# Designing a minibinder against Immunity protein 50

The target is Immunity protein 50 from Eubacterium.

Target sequence: MNTEFDLYGFDLPCGLIHDQKLSNVKVENDTIVLTFDIELYPQNYSDDTIYNQYKDFKHCDMIIEMPECSDPNLQFQTTANSKGEFKGLQLEVDDFVNVLNNASSAEFVDCYVRCGEVIIDLAVGFYDAKDDCKKYKNYTWCVINTEASKLKWNWY

Starting binder sequence: GDLSKEEVAAMTIPQLVRAADEAIRVGASMRQLRLIKKVLRRKANKAPEPSPDAKVALQRLTDALREGVRQRALNQ

Nothing here rests on measurement; all structures and effects on binding are predicted.

## Helix 3 and the neighbouring face of helix 4

Design 1 makes the change R41Q in helix 3 of the starting binder, our first incumbent. R41 lies against target D71 and forms salt bridges with it and target E92. The predicted outcome for engagement of the target is a large loss. No reliable bound arrangement emerges, probably because neutral glutamine cannot replace arginine's charge between these carboxylates.

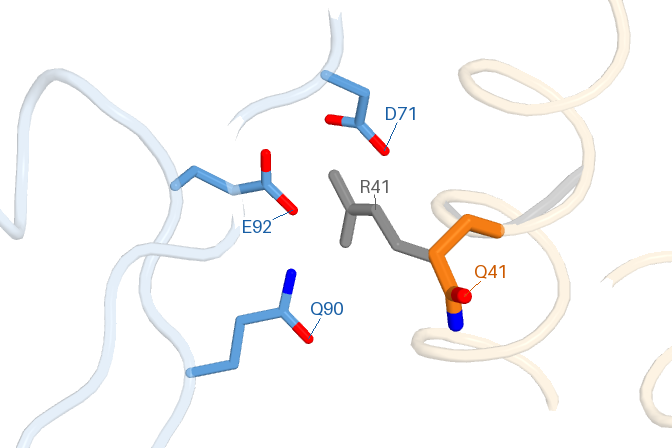
R41Q overlaid on the incumbent's pose near target D71, Q90 and E92, with the old side chain gray, the new one orange and target residues blue. Dashes in these pictures mark polar contacts in a single prediction; the description keeps to bonds found in a majority of the models.

Design 2 carries R31K. Binder R31 rests on target E68 and C69 and pairs with the charge of E68. As a result of the change, predicted affinity is essentially neither gained nor lost. Lysine keeps these contacts, suggesting that either long cation serves, although binder Q76 leaves target Y8. The incumbent stays.

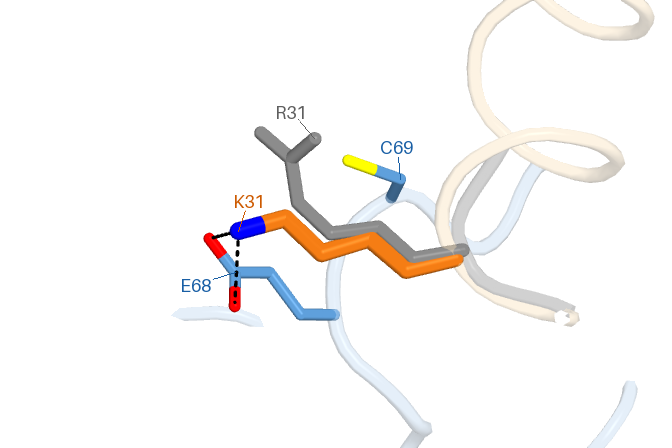
R31K beside target E68 and C69.

Design 3 combines L65M and A73V in helix 4, where L65 grazes target E147 and A73 grazes target Y8 and C115. For this variant, we would expect binding to be much weaker than the incumbent's. The complex cannot be modelled with confidence. Branched valine may crowd the interface or destabilize the helix, but its effect cannot be separated from methionine's.

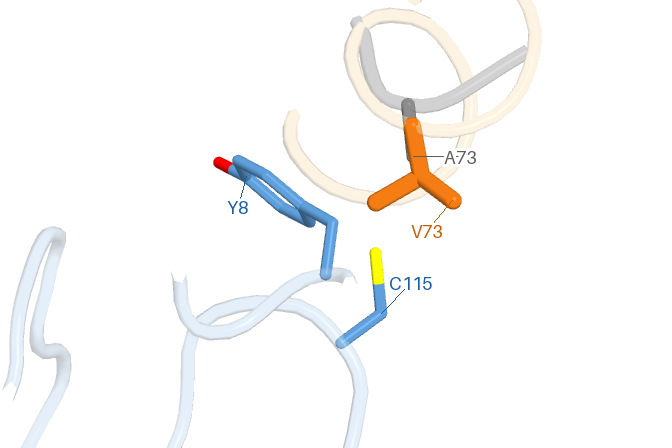
A73V overlaid on the incumbent's pose near target Y8 and C115.

Design 4 introduces K38I in helix 3. K38 lies along target C69 and D71 and hydrogen-bonds to the backbone of target S70. With isoleucine in place, the binder is predicted to bind worse. Only the D71 contact survives, which suggests that the site rewards lysine's reach and its hydrogen-bonding tip.

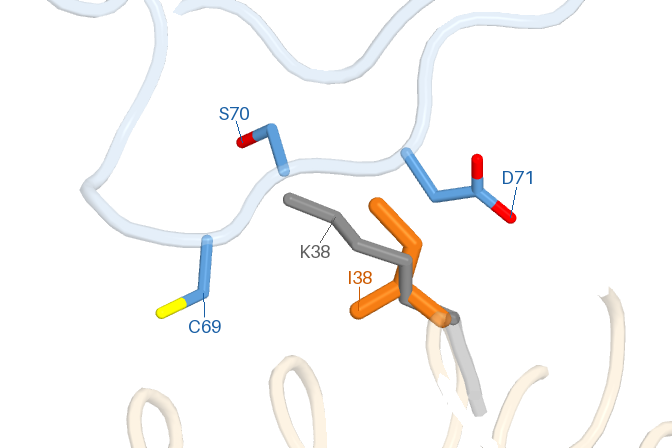
K38I beside target C69, S70 and D71.

Design 5 tests R34H, a helical turn away. Binder R34 contacts target P67, C69 and E147, forming a salt bridge with the last. Against the incumbent, R34H loses heavily on predicted binding. It has no convincing placement on the target, perhaps because histidine is too short and too seldom charged to pair with E147.

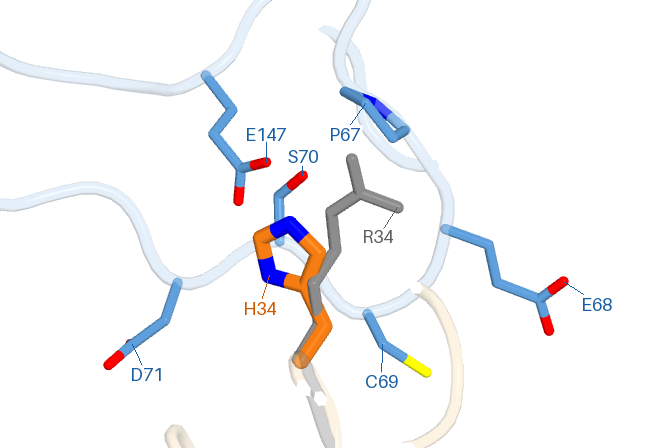
R34H overlaid on the incumbent's pose near target P67 through D71 and E147.

Design 6 joins R31N with R72Y. Binder R31 engages target E68 and C69, while R72, in helix 4, only brushes target Y8. When both changes enter the incumbent, modelled binding declines sharply. No dependable complex remains to inspect. Since lysine is tolerated at position 31, the missing charge is a reasonable suspect, though the tyrosine may also contribute.

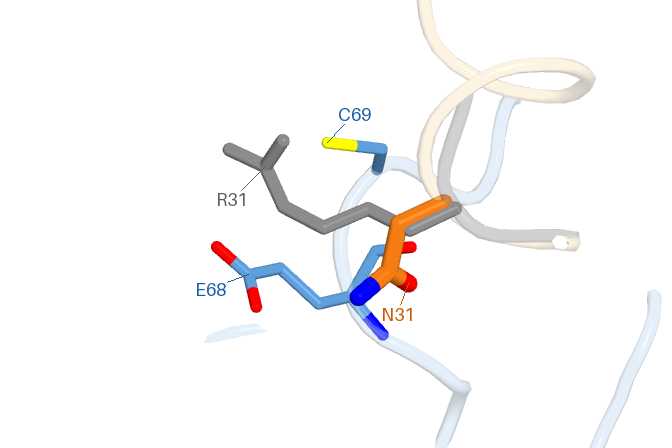
R31N overlaid on the incumbent's pose near target E68 and C69.

Design 7 makes the change R41Y, replacing the arginine that bridges target D71 and E92. The computed outcome for target engagement is a large loss. The binder's position becomes uncertain, and aromatic bulk appears no better a substitute for positive charge than glutamine's amide.

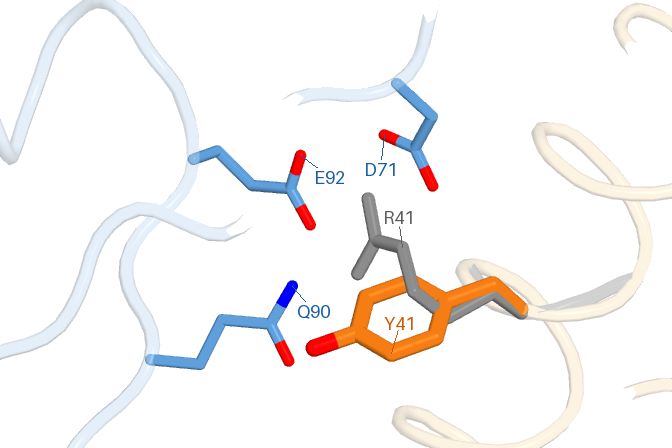
R41Y overlaid on the incumbent's pose near target D71, Q90 and E92.

## Around the target's strand glutamates

Design 8 carries V69R in helix 4, where valine touches only target C115. As a result, predicted affinity is gained, and this design becomes the incumbent. Binder R69 lies against target C115, G116, E117 and E147, forming salt bridges with the glutamates. Elsewhere, binder R34 gains contact with target S70 and a hydrogen bond to the backbone of target E68, and binder R66 is no longer near the like charge of target R114. The gain probably comes from reaching acidic groups that valine cannot engage.

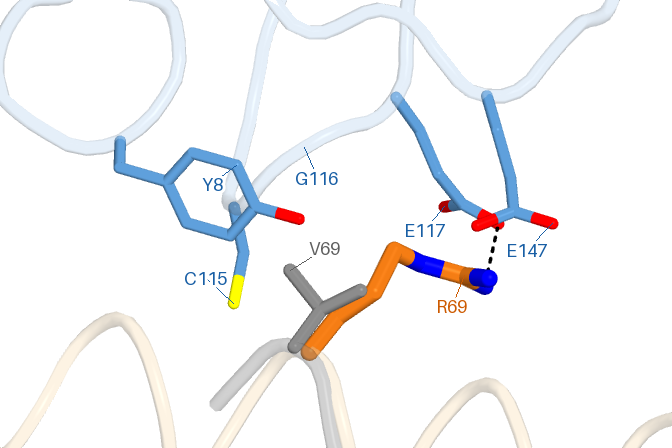
V69R beside target C115, G116, E117 and E147.

Design 9 introduces R34K. Binder R34 now touches target P67, C69 and S70, bonds to the E68 backbone and pairs with E147. We would expect this variant to bind far more weakly than the incumbent. It yields no trustworthy complex despite keeping the charge. Taken with R34H, this suggests a need for arginine's length and its broad, hydrogen-bonding guanidinium group.

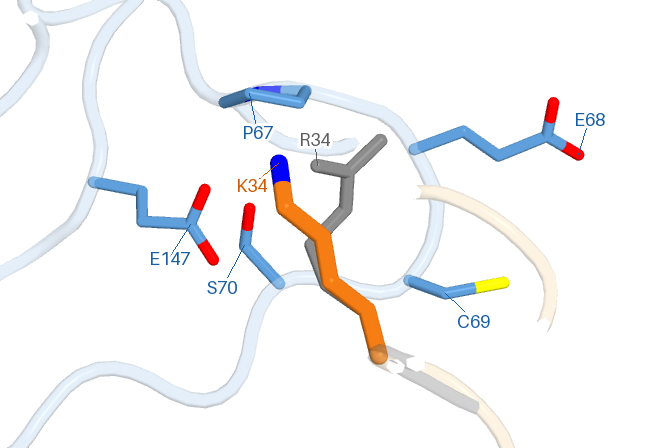
R34K overlaid on the incumbent's pose near target P67 through S70 and E147.

Design 10 tests R42H in helix 3, where R42 forms a salt bridge with target E92. With histidine in place, the binder is predicted to bind much worse. Its placement is unresolved, but a short, mostly neutral ring plausibly suits this acidic neighbourhood less well than a flexible cation.

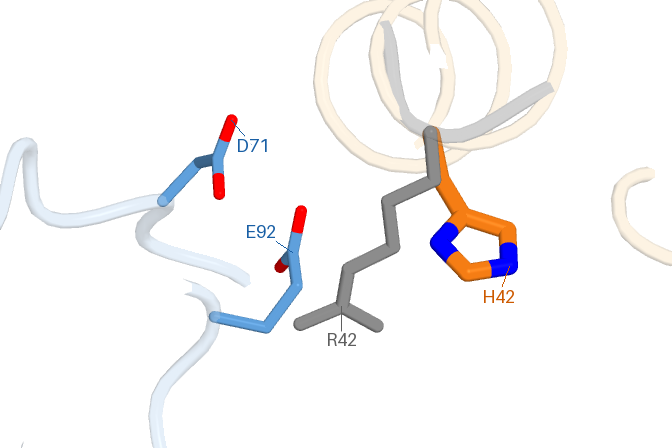
R42H overlaid on the incumbent's pose near target D71 and E92.

Design 11 combines R41L and R69I. Binder R41 pairs with target D71 and E92, and binder R69 with target E117 and E147. Against the incumbent, the combination is expected to lose on binding by a wide margin. No bound geometry is well supported. Hydrocarbon side chains presumably leave both acidic patches without partners, although the share owed to each change is unknown.

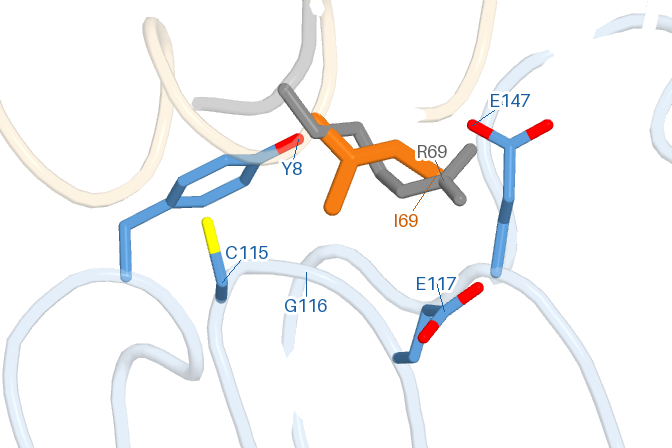
R69I overlaid on the incumbent's pose near target C115, G116, E117 and E147.

## Along helix 4

Design 12 reverses a charge with R72E, at a binder residue that now rests against target Y8. When this change enters the incumbent, predicted binding improves, and E72 is carried forward. The glutamate hydrogen-bonds to Y8, and binder A73 settles against the same tyrosine, while binder R34 gives up its contacts with target E68 and S70. A carboxylate is a good acceptor for a tyrosine hydroxyl, so a better fit around Y8 may explain the gain.

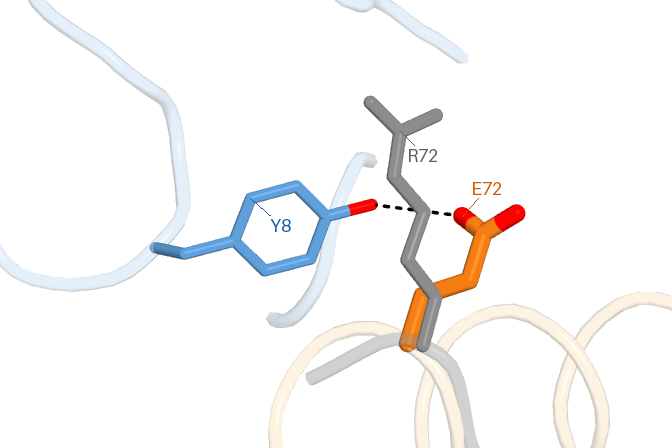
R72E beside target Y8.

Design 13 makes the change R69K. In the incumbent, binder R69 touches target C115, G116 and E147, pairs with E117 and E147, and hydrogen-bonds to the C115 backbone. The predicted outcome for engagement is a loss. Lysine keeps the salt bridges and similar packing but lacks the backbone bond, suggesting that arginine's geometry adds something beyond charge.

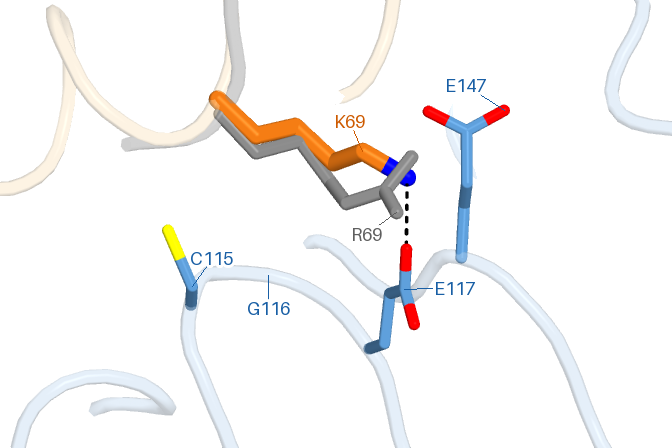
R69K beside target C115, G116, E117 and E147.

Design 14 carries Q59D, at a helix 4 position with no persistent contact with the target. Computed affinity is neither appreciably gained nor lost, and the incumbent keeps Q59. Aspartate also finds no lasting partner, which probably explains the indifference.

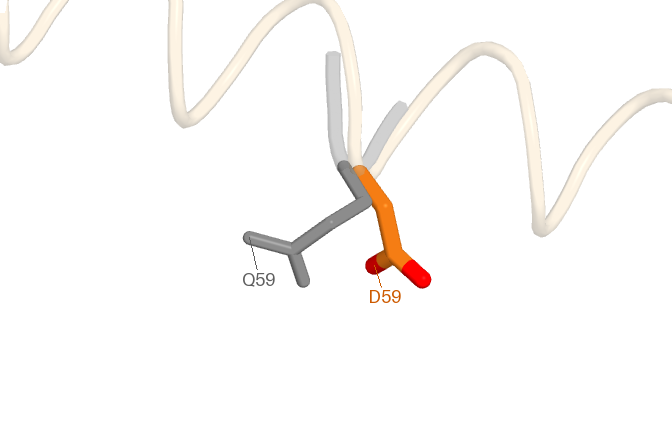
Q59D, with no target residue close enough to be drawn.

Design 15 restores the starting residue with R69V, replacing the arginine that spans target C115, G116, E117 and E147. For this variant, we would expect weaker binding than the incumbent's. Valine again reaches only C115, supporting the inference that the polar contacts of binder R69 matter.

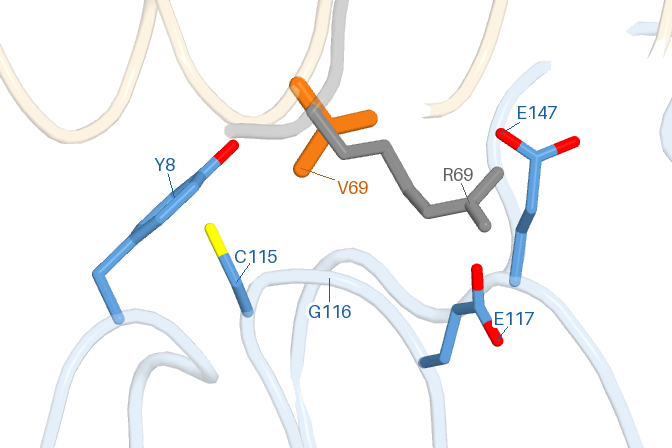
R69V beside target C115, G116, E117 and E147.

## Helix 3 and the binder's C terminus

Design 16 joins Q32N and R42K in helix 3. Q32 has no regular target partner, while R42 pairs with target E92. With both changes in place, the binder is predicted to bind better, and it becomes the incumbent. N32 likewise lacks a partner, K42 only skims target D71 and E92, and binder D2 now lies near the like charge of target E68. These contacts do not explain the gain, and neither change can be credited alone. The contrast with R42H hints that position 42 benefits from positive charge even without a firm salt bridge.

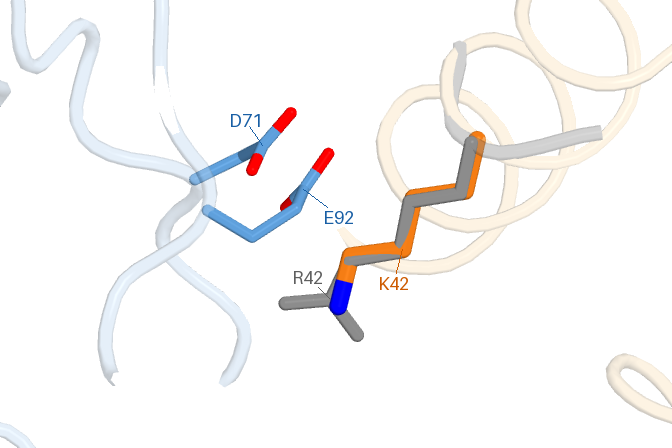
R42K beside target D71 and E92.

Design 17 tests Q76Y at the binder's C terminus, where glutamine leans on target Y8. Against the incumbent, it roughly ties on predicted binding and is not kept. Tyrosine retains the Y8 contact and adds packing and a hydrogen bond with target D6. Extra contacts at a chain end may be offset by the cost of ordering it.

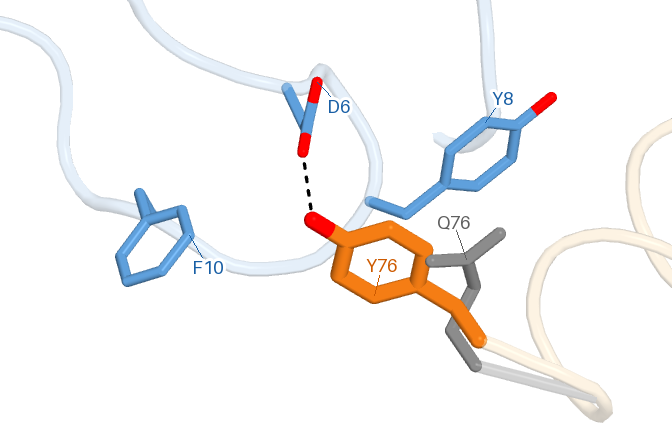
Q76Y beside target D6, Y8 and F10.

Design 18 combines L35M and R41N in helix 3. L35 sits against target C69, and R41 bridges target D71 and E92. When the pair enters the incumbent, modelled binding declines steeply. M35 still touches C69, but N41 offers only a hydrogen bond to D71. Binder K5 loses a salt bridge with target E68, binder D2 is no longer near that residue, and binder R31 loses contact with C69. The other position 41 variants point to its missing charge as the likely cause, though L35M is not tested alone.

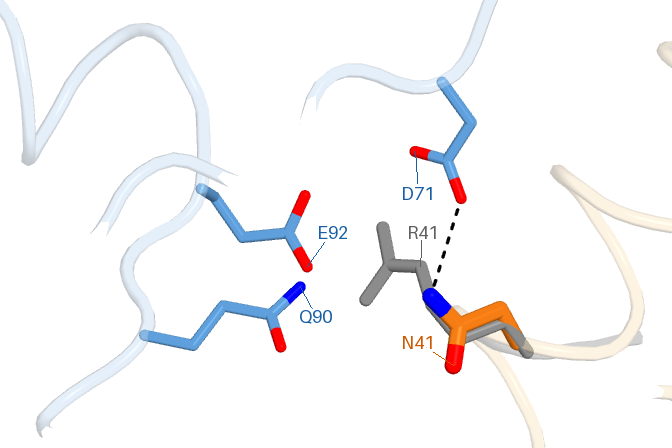
R41N beside target D71, Q90 and E92.

## The interface as a whole

The best design overall is design 16, which carries Q32N, R42K, V69R and R72E. It has a confidently modelled interface and is predicted to bind far better than the starting binder.

Final binder sequence: GDLSKEEVAAMTIPQLVRAADEAIRVGASMRNLRLIKKVLRKKANKAPEPSPDAKVALQRLTDALREGRRQEALNQ

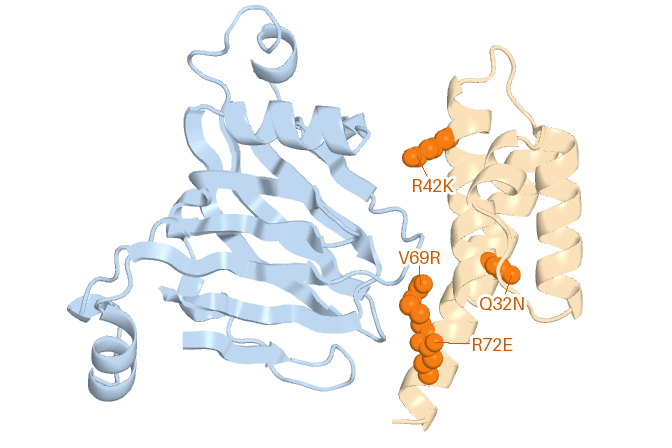
The whole final complex, with the target pale blue, the binder pale orange and the side chains that differ from the start as orange spheres.

The predictions favor long, positively charged side chains facing this target's acidic surface. Arginine is preferred at binder position 41 for target D71 and E92, at position 34 for target E147 and the loop around P67, and at position 69 for target E117 and E147. Binder K38 suits the target loop from C69 to D71, with binder L35 packed alongside, and position 31 accepts arginine or lysine opposite target E68. Near target Y8 the preference differs, with glutamate favored over arginine at binder position 72, next to a small A73. Lysine at position 42 is favored in company with N32, while the changes tried at positions 59 and 76 matter little.

The predictions disfavor neutral replacements at binder positions 34, 38, 41, 42 and 69, as well as the pairs L65M with A73V and R31N with R72Y. They also argue against treating lysine and arginine as interchangeable, since at positions 34 and 69 keeping the charge is not enough to preserve predicted binding.